The target was 7,8-dihydroneopterin aldolase from a Verrucomicrobiota bacterium.

Target sequence (residues written without a prefix): MDKITIKDLELDAYIGVTAAERSRPQKVLLTLILERDLGEAGRTDTESATTPYDEVVQAVHDVVAERPRKLIEAMALEIAREILYRRMAVAVTVEVKKFSIPKTKYVSVELHRSL

Starting antibody Fv (H: for heavy, L: for light, each numbered sequentially): VH: EVQLVESGPSLVKPSQTLSLTCSVTGDSIRRGRWNWIRKFPGNKLEFMGYISYKGSTYYKPSLKSRISITRDTSKNQYFLQLNSVTAEDTATYYCARLLLDPVYDTYTMDYWGQGTSVTVSS VL: DIQMTQTTSSLSASLGDGITISCRASQDIGGFLNWYQQKPDGTVKLLIYYASTLQSGVPSRFSGSGSGTDYSLTISNLEQEDIATYFCQQGLVEDDTFGGGTKLEIK

This is the structural model for those sequences.
């Protein structure tokens, strides 16, 4: 399946198990891999035959900003469901990186969902 | 408890603009998604579009050239405008909240208005 | 686009009976199927979501089942208040397509 990658999209999120952690914004990095047929867009050079990348970024921003969350798993799952619901892909992989765990470069969750 | 109430004219002339208001109590329209749905004579329901967090909109493609959904967050109201109406736009119009259920990851319309009947006729 | 079909447009039943209303999707919708009740006065409420999960406040005589493309709403021990039109709706993707409705009458 052909793929579109949006790598390391930087967002501020209210995320963490404790209420104190959730009360302040934290940087997260999101990587999205959208699966869809890109053949028509490649053959026709037509914007309507592909996924508008700015719409994907806006949809993700809206999901992340709507509420605080405890788990990056929940954030990743809701992002995946939004992308599929809006018909932006037939399958999506979402990775969320969080930088709050001592002695690590990051902790991340990656999940895959399809129609 | 969330309540939605539709208001607007019951009769609109062809080629004019249909304008409806949904007044919401018990929840803030600054959160979630807020739909317009219509029911045609003969019981066919049609999703028309929604307005979401920060005012982003989605419109059913067949209506996109004629529809506008806007909001006034200070009044907790959102609005439908449907341009260039014809008799085929005669329907009962509903507003409804669209909710993502986090347990099952499904979108539902869990609260609906009572509906307002609109006839498009000369 | 996903088409939702309710082949039975009207049903008649007696108080105390059980009935089943069918809904078919044009493609596999993975259980993302909701049921709504529209009363004669026009009010609409959610009954069942994700094929079989009862919405809070809905009587247990309502149940939903199905998977893939085929889904059912079952109402047991029919009561007068169950006179309504019942709609299925896919929640998998935008446009949230509805079935054509099944009107329940008590004879």
């Amino acid at each position: 399946m052909d793929k579109i990658t949006i790598k390391d999209l930087e967002l501020d999120a209210y995320i963490g198990v404790t209420a104190a952690e959730r009360s302040r914004p934290q940087k997260v990095l999101l990587t999205l891999i959208l699966e869809r047929d890109l053949g028509e867009a490649g053959r026709t050079d037509t914007e309507s035959a592909t996924t508008p990348y700015d719409e994907v970024v806006q949809a993700v921003h809206d999901v992340v900003a709507e509420r605080p969350r405890k788990l990056i798993e929940a954030m990743a799952l809701e992002i995946a469901r939004e992308i599929l619901y809006r018909r932006m892909a037939v399958a999506v992989t979402v990775e969320v990186k969080k930088f709050s765990i001592p002695k690590t470069k990051y902790v991340s969750v990656e999940l895959h969902r399809s129609l | 408890e969330v309540q939605l109430v539709e208001s607007g004219p019951s009769l609109v002339k062809p080629s004019q603009t249909l304008s409806l208001t949904c007044s919401v109590t018990g929840d803030s329209i600054r959160r979630g998604r807020w739909n317009w749905i219509r029911k045609f004579p003969g019981n066919k329901l049609e999703f028309m579009g929604y307005i979401s967090y920060k005012g982003s909109t989605y419109y059913k493609p067949s209506l996109k050239s004629r529809i506008s959904i806007t909001r006034d967050t200070s009044k907790n109201q959102y609005f439908l405008q449907l341009n260039s109406v014809t008799a085929e736009d005669t329907a009962t119009y509903y507003c409804a909240r669209l909710l993502l259920d986090p347990v099952y990851d499904t979108y539902t319309m869990d609260y609906w208005g009572q509906g307002t009947s609109v006839t498009v006729s000369s | 686009d996903i088409q939702m079909t309710q082949t039975t447009s009207s049903l008649s039943a007696s108080l105390g009976d059980g009935i089943t209303i069918s809904c078919r999707a044009s493609q596999d919708i993975g259980g993302f199927l909701n049921w709504y009740q529209q009363k004669p006065d026009g009010t609409v409420k959610l009954l069942i979501y994700y094929a079989s999960t009862l919405q809070s406040g809905v009587p247990s005589r309502f149940s939903g089942s199905g998977s893939g493309t085929d889904y059912s709403l079952t109402i047991s021990n029919l009561e007068q208040e169950d006179i309504a039109t019942y709609f299925c709706q896919q929640g998998l993707v935008e446009d949230d397509t509805f079935g054509g409705g099944t009107k329940l009458e008590i004879k």

Nothing here was measured: all structures and outcomes are computed predictions.

## Variant 1: H:Arg33

The first mutation was H:arginine 33 to phenylalanine, in CDR-H1, where the arginine formed a salt bridge with Glu82 on a target helix. With it in place, the target was predicted to be engaged far worse than by the starting design, which remained the template. No reliable pose emerged. Phenylalanine cannot pair with a carboxylate, so losing the charge pair was the likely cause.

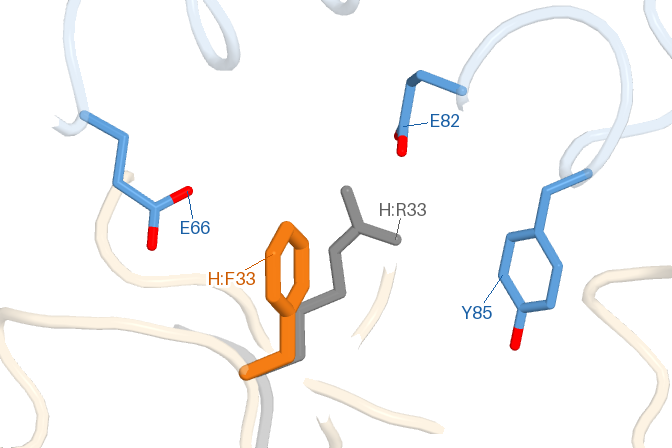
H:arginine 33 (gray) to phenylalanine (orange), overlaid on the template's pose, with target Glu66, Glu82 and Tyr85 in blue. Each close-up shows one of several predicted models, with close polar atoms joined by dashes; the text counts only contacts that most of the models share.

## Variant 2: H:Asp105 and L:Gly30

This variant combined H:aspartate 105 to glutamate in CDR-H3 with L:glycine 30 to leucine in CDR-L1. The aspartate lay against Arg81 and hydrogen-bonded to it through the backbone, while the glycine had no consistent partner. The prediction: a better binder, which became the template.

H:Glu105 kept the Arg81 contacts, reached Leu77 and formed a salt bridge with Arg113 on a target strand. L:Leu30 settled against Leu115. Elsewhere, H:Tyr53 gained a hydrogen bond to the Glu66 backbone, and L:Asp1 lost its salt bridge with Arg87. The longer acid and the added hydrophobic contact could each have helped, but neither was tested alone.

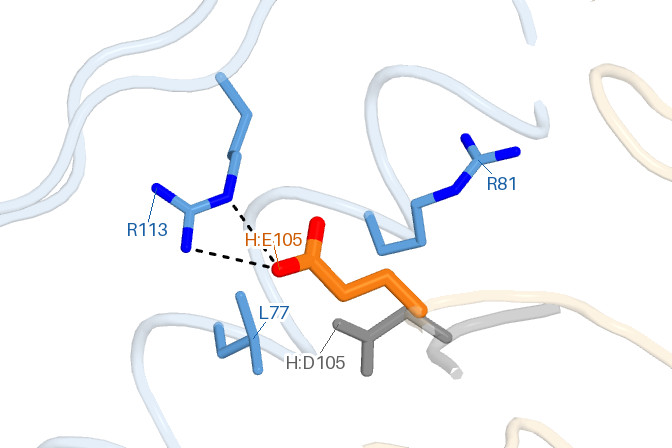
H:aspartate 105 to glutamate, with target Leu77, Arg81 and Arg113.

## Variant 3: H:Gly32 and H:Tyr107

Next came H:glycine 32 to tyrosine with H:tyrosine 107 to aspartate. The glycine's backbone hydrogen-bonded to Glu66, while H:Tyr107 rested against Arg81 and Tyr85 and hydrogen-bonded to Glu82. The pair was a large loss for predicted binding and was dropped.

The complex could not be modelled with confidence. A ring may not have fitted where the glycine sat, or the aspartate may have sacrificed aromatic packing while placing a negative charge near Glu82.

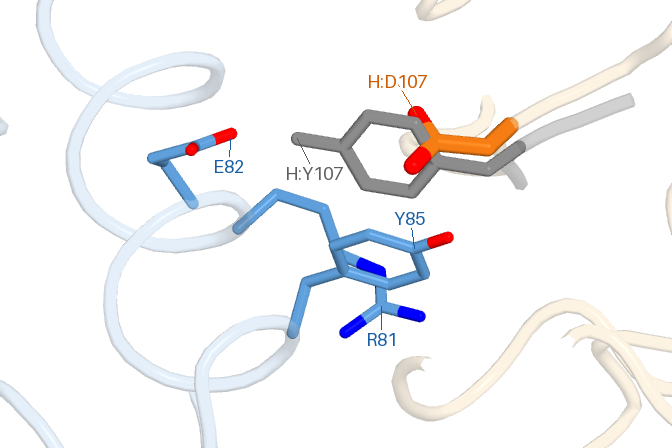
H:tyrosine 107 to aspartate, with target Arg81, Glu82 and Tyr85.

## Variant 4: L:Asp96

The mutation L:aspartate 96 to isoleucine changed a CDR-L3 residue that both touched Tyr85 and hydrogen-bonded to it. According to the model, this variant plausibly bound far worse, so the template stayed. There was no trustworthy pose to inspect, but an isoleucine side chain cannot hydrogen-bond, and hydrophobic contact alone was probably a poor substitute.

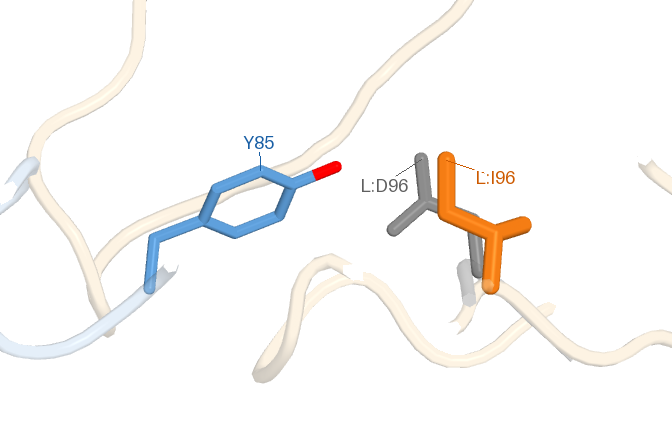
L:aspartate 96 to isoleucine, overlaid on the template's pose, with target Tyr85.

## Variant 5: H:Tyr53 and H:Lys54

In CDR-H2, H:tyrosine 53 to alanine was paired with H:lysine 54 to serine. The tyrosine lay along Asp62, Ala65 and Glu66 and hydrogen-bonded to the backbones of Asp62 and Glu66, while the lysine touched Asp62. As modelled, the pair appeared to leave binding about the same, and it was not kept.

H:Ala53 retained only contact with Glu66, and H:Ser54 hydrogen-bonded to Asp62. Either the new bond offset the missing ring, or the tyrosine contributed less than its contacts suggested.

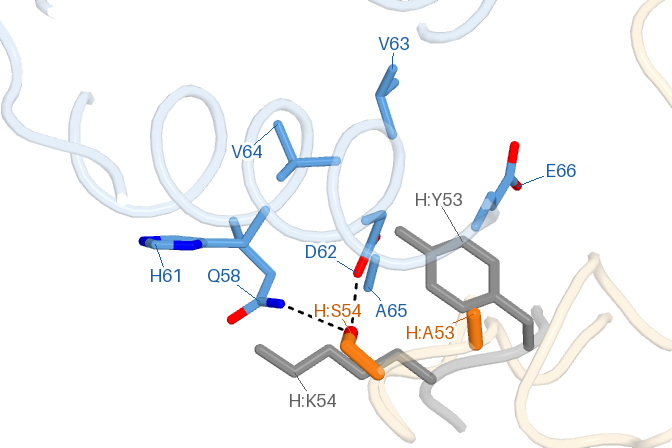
H:tyrosine 53 to alanine and H:lysine 54 to serine, with target residues including His61, Asp62, Ala65 and Glu66.

## Variant 6: H:Arg31

The mutation H:arginine 31 to asparagine shortened a CDR-H1 side chain that leaned on Glu66. With asparagine there, the target was predicted to be engaged about as well as by the template, which was retained. H:Asn31 found no lasting partner, and H:Tyr53 stopped packing against Asp62. These contacts were presumably peripheral.

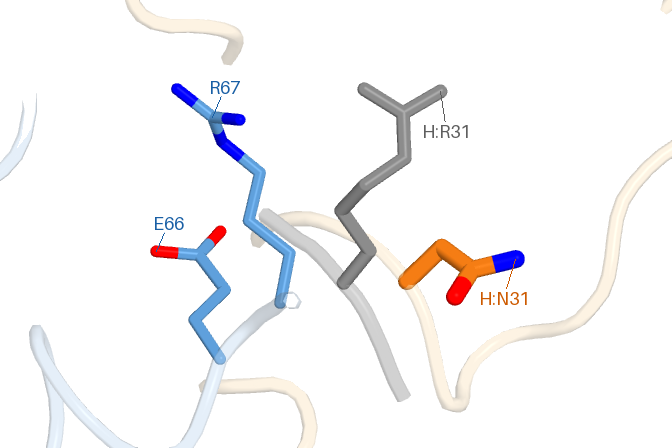
H:arginine 31 to asparagine, with target Glu66 and Arg67.

## Variant 7: L:Phe32 and L:Leu92

Here L:phenylalanine 32 to tryptophan accompanied L:leucine 92 to isoleucine. The phenylalanine sat against Arg81, and the leucine touched Leu115 while its backbone hydrogen-bonded to Arg81. The computed result: a worse binder, not carried forward.

Both new residues kept those contacts, although H:Glu105 no longer packed against Arg81. That hardly explained the decline. The larger ring or the β-branched isoleucine may simply have fitted less well.

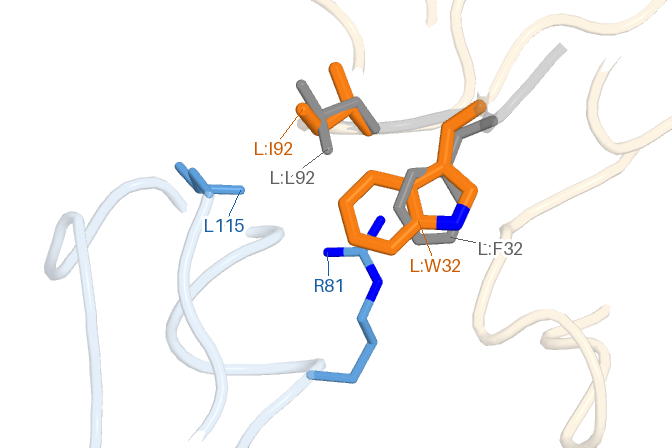
L:leucine 92 to isoleucine and L:phenylalanine 32 to tryptophan, with target Arg81 and Leu115.

## Variant 8: H:Pro102 and L:Gly91

This variant joined H:proline 102 to leucine in CDR-H3 with L:glycine 91 to alanine in CDR-L3. The proline only grazed Leu77 and Glu78, and the glycine's backbone hydrogen-bonded to Arg81. The combination was a gain for predicted binding and became the template.

H:Leu102 packed against Glu78 and L:Ala91 kept the backbone bond, while H:Glu105 lost its packing against Arg81. Leucine may have covered the helix more fully, and alanine may have steadied its loop, but their effects could not be separated.

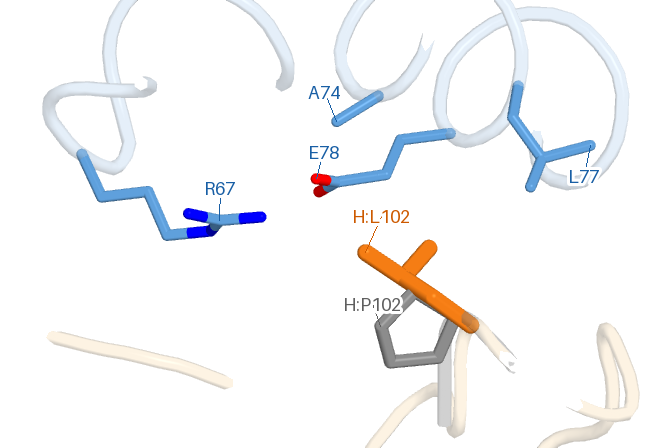
H:proline 102 to leucine, with target Ala74, Leu77 and Glu78.

## Variant 9: L:Asp96

The mutation L:aspartate 96 to tyrosine again replaced the hydrogen-bonding partner of Tyr85. Going by the prediction, the variant plausibly bound far worse, and it was discarded. No convincing pose was found. Tyrosine can hydrogen-bond, so together with the isoleucine result this suggested that the site depended on aspartate's short reach, its charge, or both.

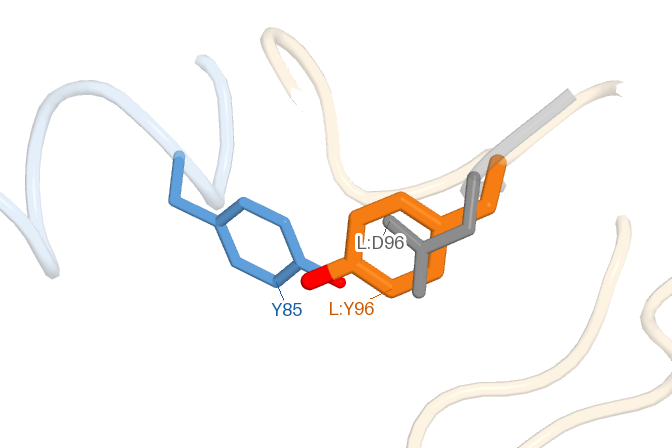
L:aspartate 96 to tyrosine, overlaid on the template's pose, with target Tyr85.

## Variant 10: H:Tyr53

This time H:tyrosine 53 to alanine was made alone, in a template where the ring had no stable target contact. In the model it appeared to leave binding essentially unaffected, and the template stood. H:Ala53 touched Glu66. With no serine at H:54 to compensate, the ring itself looked dispensable.

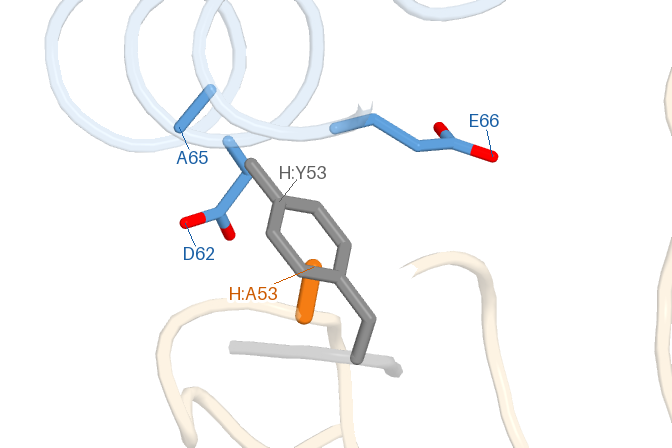
H:tyrosine 53 to alanine, with target Asp62, Ala65 and Glu66.

## Variant 11: H:Glu105

The mutation H:glutamate 105 to tryptophan replaced a residue that touched Leu77, formed a salt bridge with Arg113 and bonded to Arg81 through its backbone. With tryptophan in place, the target was predicted to be engaged about as well as before, so glutamate stayed.

H:Trp105 kept the backbone bond and spread over Leu77, Glu78 and Arg81. The salt bridge disappeared, as did the hydrogen bond from H:Ser56 to Asp62 and the contacts of H:Leu100 with Arg81 and H:Leu102 with Glu78. The broader packing probably just balanced those losses.

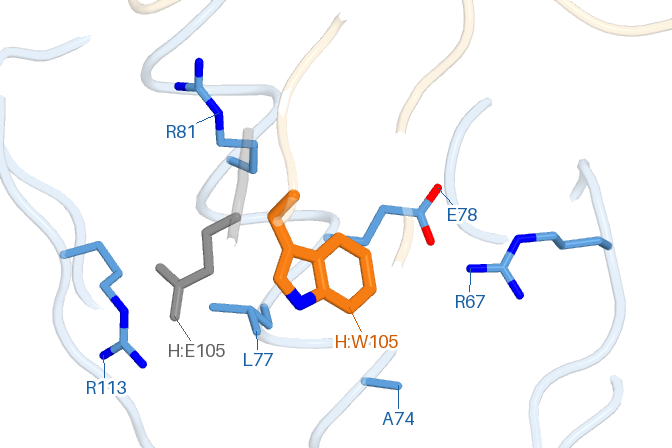
H:glutamate 105 to tryptophan, with target Leu77, Glu78, Arg81 and Arg113.

## Variant 12: H:Tyr107 and L:Asp96

Here H:tyrosine 107 to tryptophan came with L:aspartate 96 to lysine. Both original residues lay against Tyr85, with the tyrosine hydrogen-bonded to Glu82 and the aspartate to Tyr85 itself. The prediction: a far worse binder, leaving the template unchanged.

The binder's placement was too uncertain to read contacts from. Losing the aspartate could have sufficed, given its earlier replacements, though tryptophan also lacked the hydroxyl of H:Tyr107.

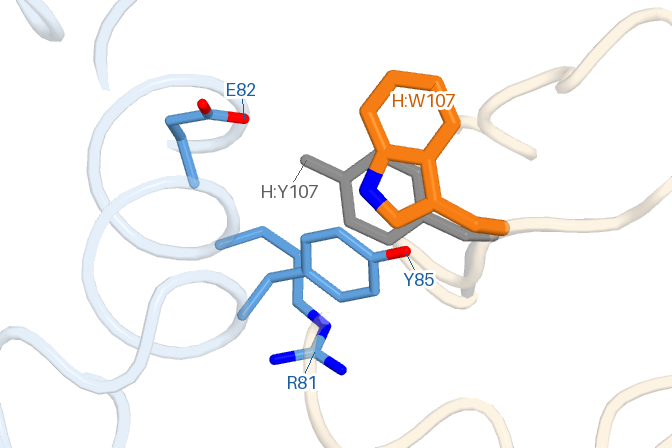
H:tyrosine 107 to tryptophan, overlaid on the template's pose, with target Arg81, Glu82 and Tyr85.

## Variant 13: L:Leu92

The mutation L:leucine 92 to tryptophan enlarged the residue that met Leu115 and made a backbone hydrogen bond to Arg81. It was a large loss for modelled binding and was rejected.

L:Trp92 preserved both interactions and added packing against Arg81, but neighbouring L:Val93 lost touch with Leu115. The bulky indole may have disturbed the loop's fit, although the contact changes looked small for such a drop.

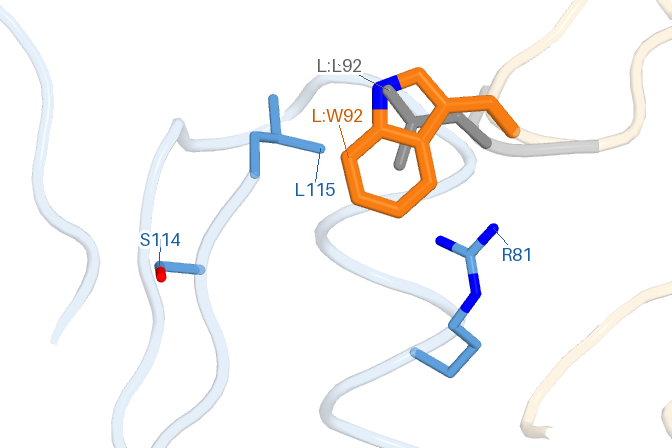
L:leucine 92 to tryptophan, with target Arg81, Ser114 and Leu115.

## Variant 14: L:Leu92

The mutation L:leucine 92 to asparagine put a polar side chain of similar size where leucine had touched Leu115. As computed, this variant plausibly bound far worse, so leucine remained.

The backbone bond to Arg81 survived, but the contact with Leu115 vanished. Taken with tryptophan and, less directly, isoleucine, this implied that both hydrophobicity and leucine's shape mattered.

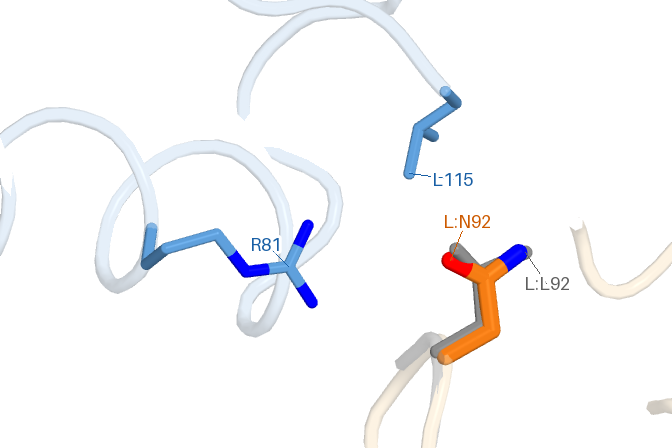
L:leucine 92 to asparagine, with target Arg81 and Leu115.

## Variant 15: H:Leu100

The mutation H:leucine 100 to phenylalanine altered a CDR-H3 residue resting on Glu78 and Arg81. When modelled, it appeared to enhance binding, and it was kept.

H:Phe100 had the same partners. Around it, H:Leu102 traded Glu78 for Ala74, H:Tyr107 gained a hydrogen bond to the Glu82 backbone, and H:Glu105 lost contact with Leu77. The flat ring may have better covered the aliphatic stems of Glu78 and Arg81 while reseating the loop.

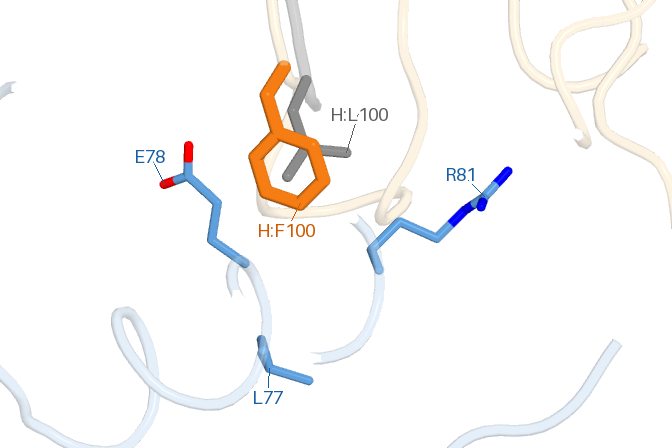
H:leucine 100 to phenylalanine, with target Leu77, Glu78 and Arg81.

## What the predictions favored

Variant 15 was the best design overall and was predicted to bind far better than the start. It had accumulated H:Phe100, H:Leu102, H:Glu105, L:Leu30 and L:Ala91.

Final sequence: VH: EVQLVESGPSLVKPSQTLSLTCSVTGDSIRRGRWNWIRKFPGNKLEFMGYISYKGSTYYKPSLKSRISITRDTSKNQYFLQLNSVTAEDTATYYCARLLFDLVYETYTMDYWGQGTSVTVSS VL: DIQMTQTTSSLSASLGDGITISCRASQDILGFLNWYQQKPDGTVKLLIYYASTLQSGVPSRFSGSGSGTDYSLTISNLEQEDIATYFCQQALVEDDTFGGGTKLEIK

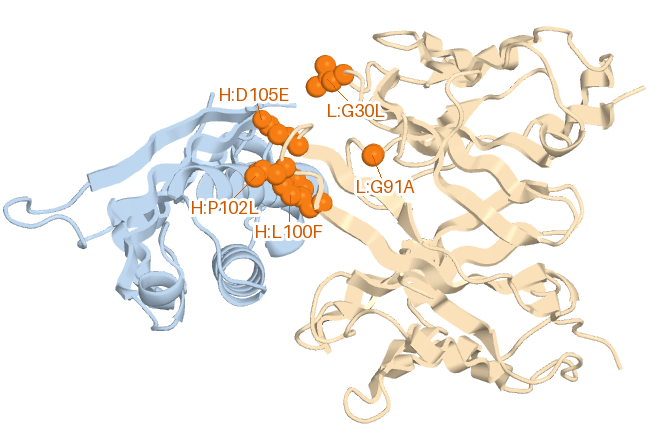
The whole final complex, with the target pale blue, the binder pale orange and the mutated side chains as orange spheres.

The predictions favored a binder centred on the target's helical Arg81, Glu82 and Tyr85. The clearest preferences were for arginine at H:33 to pair with Glu82, aspartate at L:96 to hydrogen-bond with Tyr85, and leucine at L:92 against Leu115. H:Tyr107 spanned that helical patch and probably mattered too, though it was never changed alone. Backbone hydrogen bonds from H:105, L:91 and L:92 held Arg81.

Predicted gains came from modestly larger side chains around this core. Only the aromatic ring at H:100 was shown to help by itself, since the others arrived in pairs. H:105 accepted either a long acid or tryptophan, while H:31 and H:53 tolerated smaller residues.

The changes to avoid, on these predictions, were removing the charged partners of Glu82 and Tyr85, putting a bulky or polar residue at L:92 and, more tentatively, replacing H:Gly32, H:Tyr107 or L:Phe32.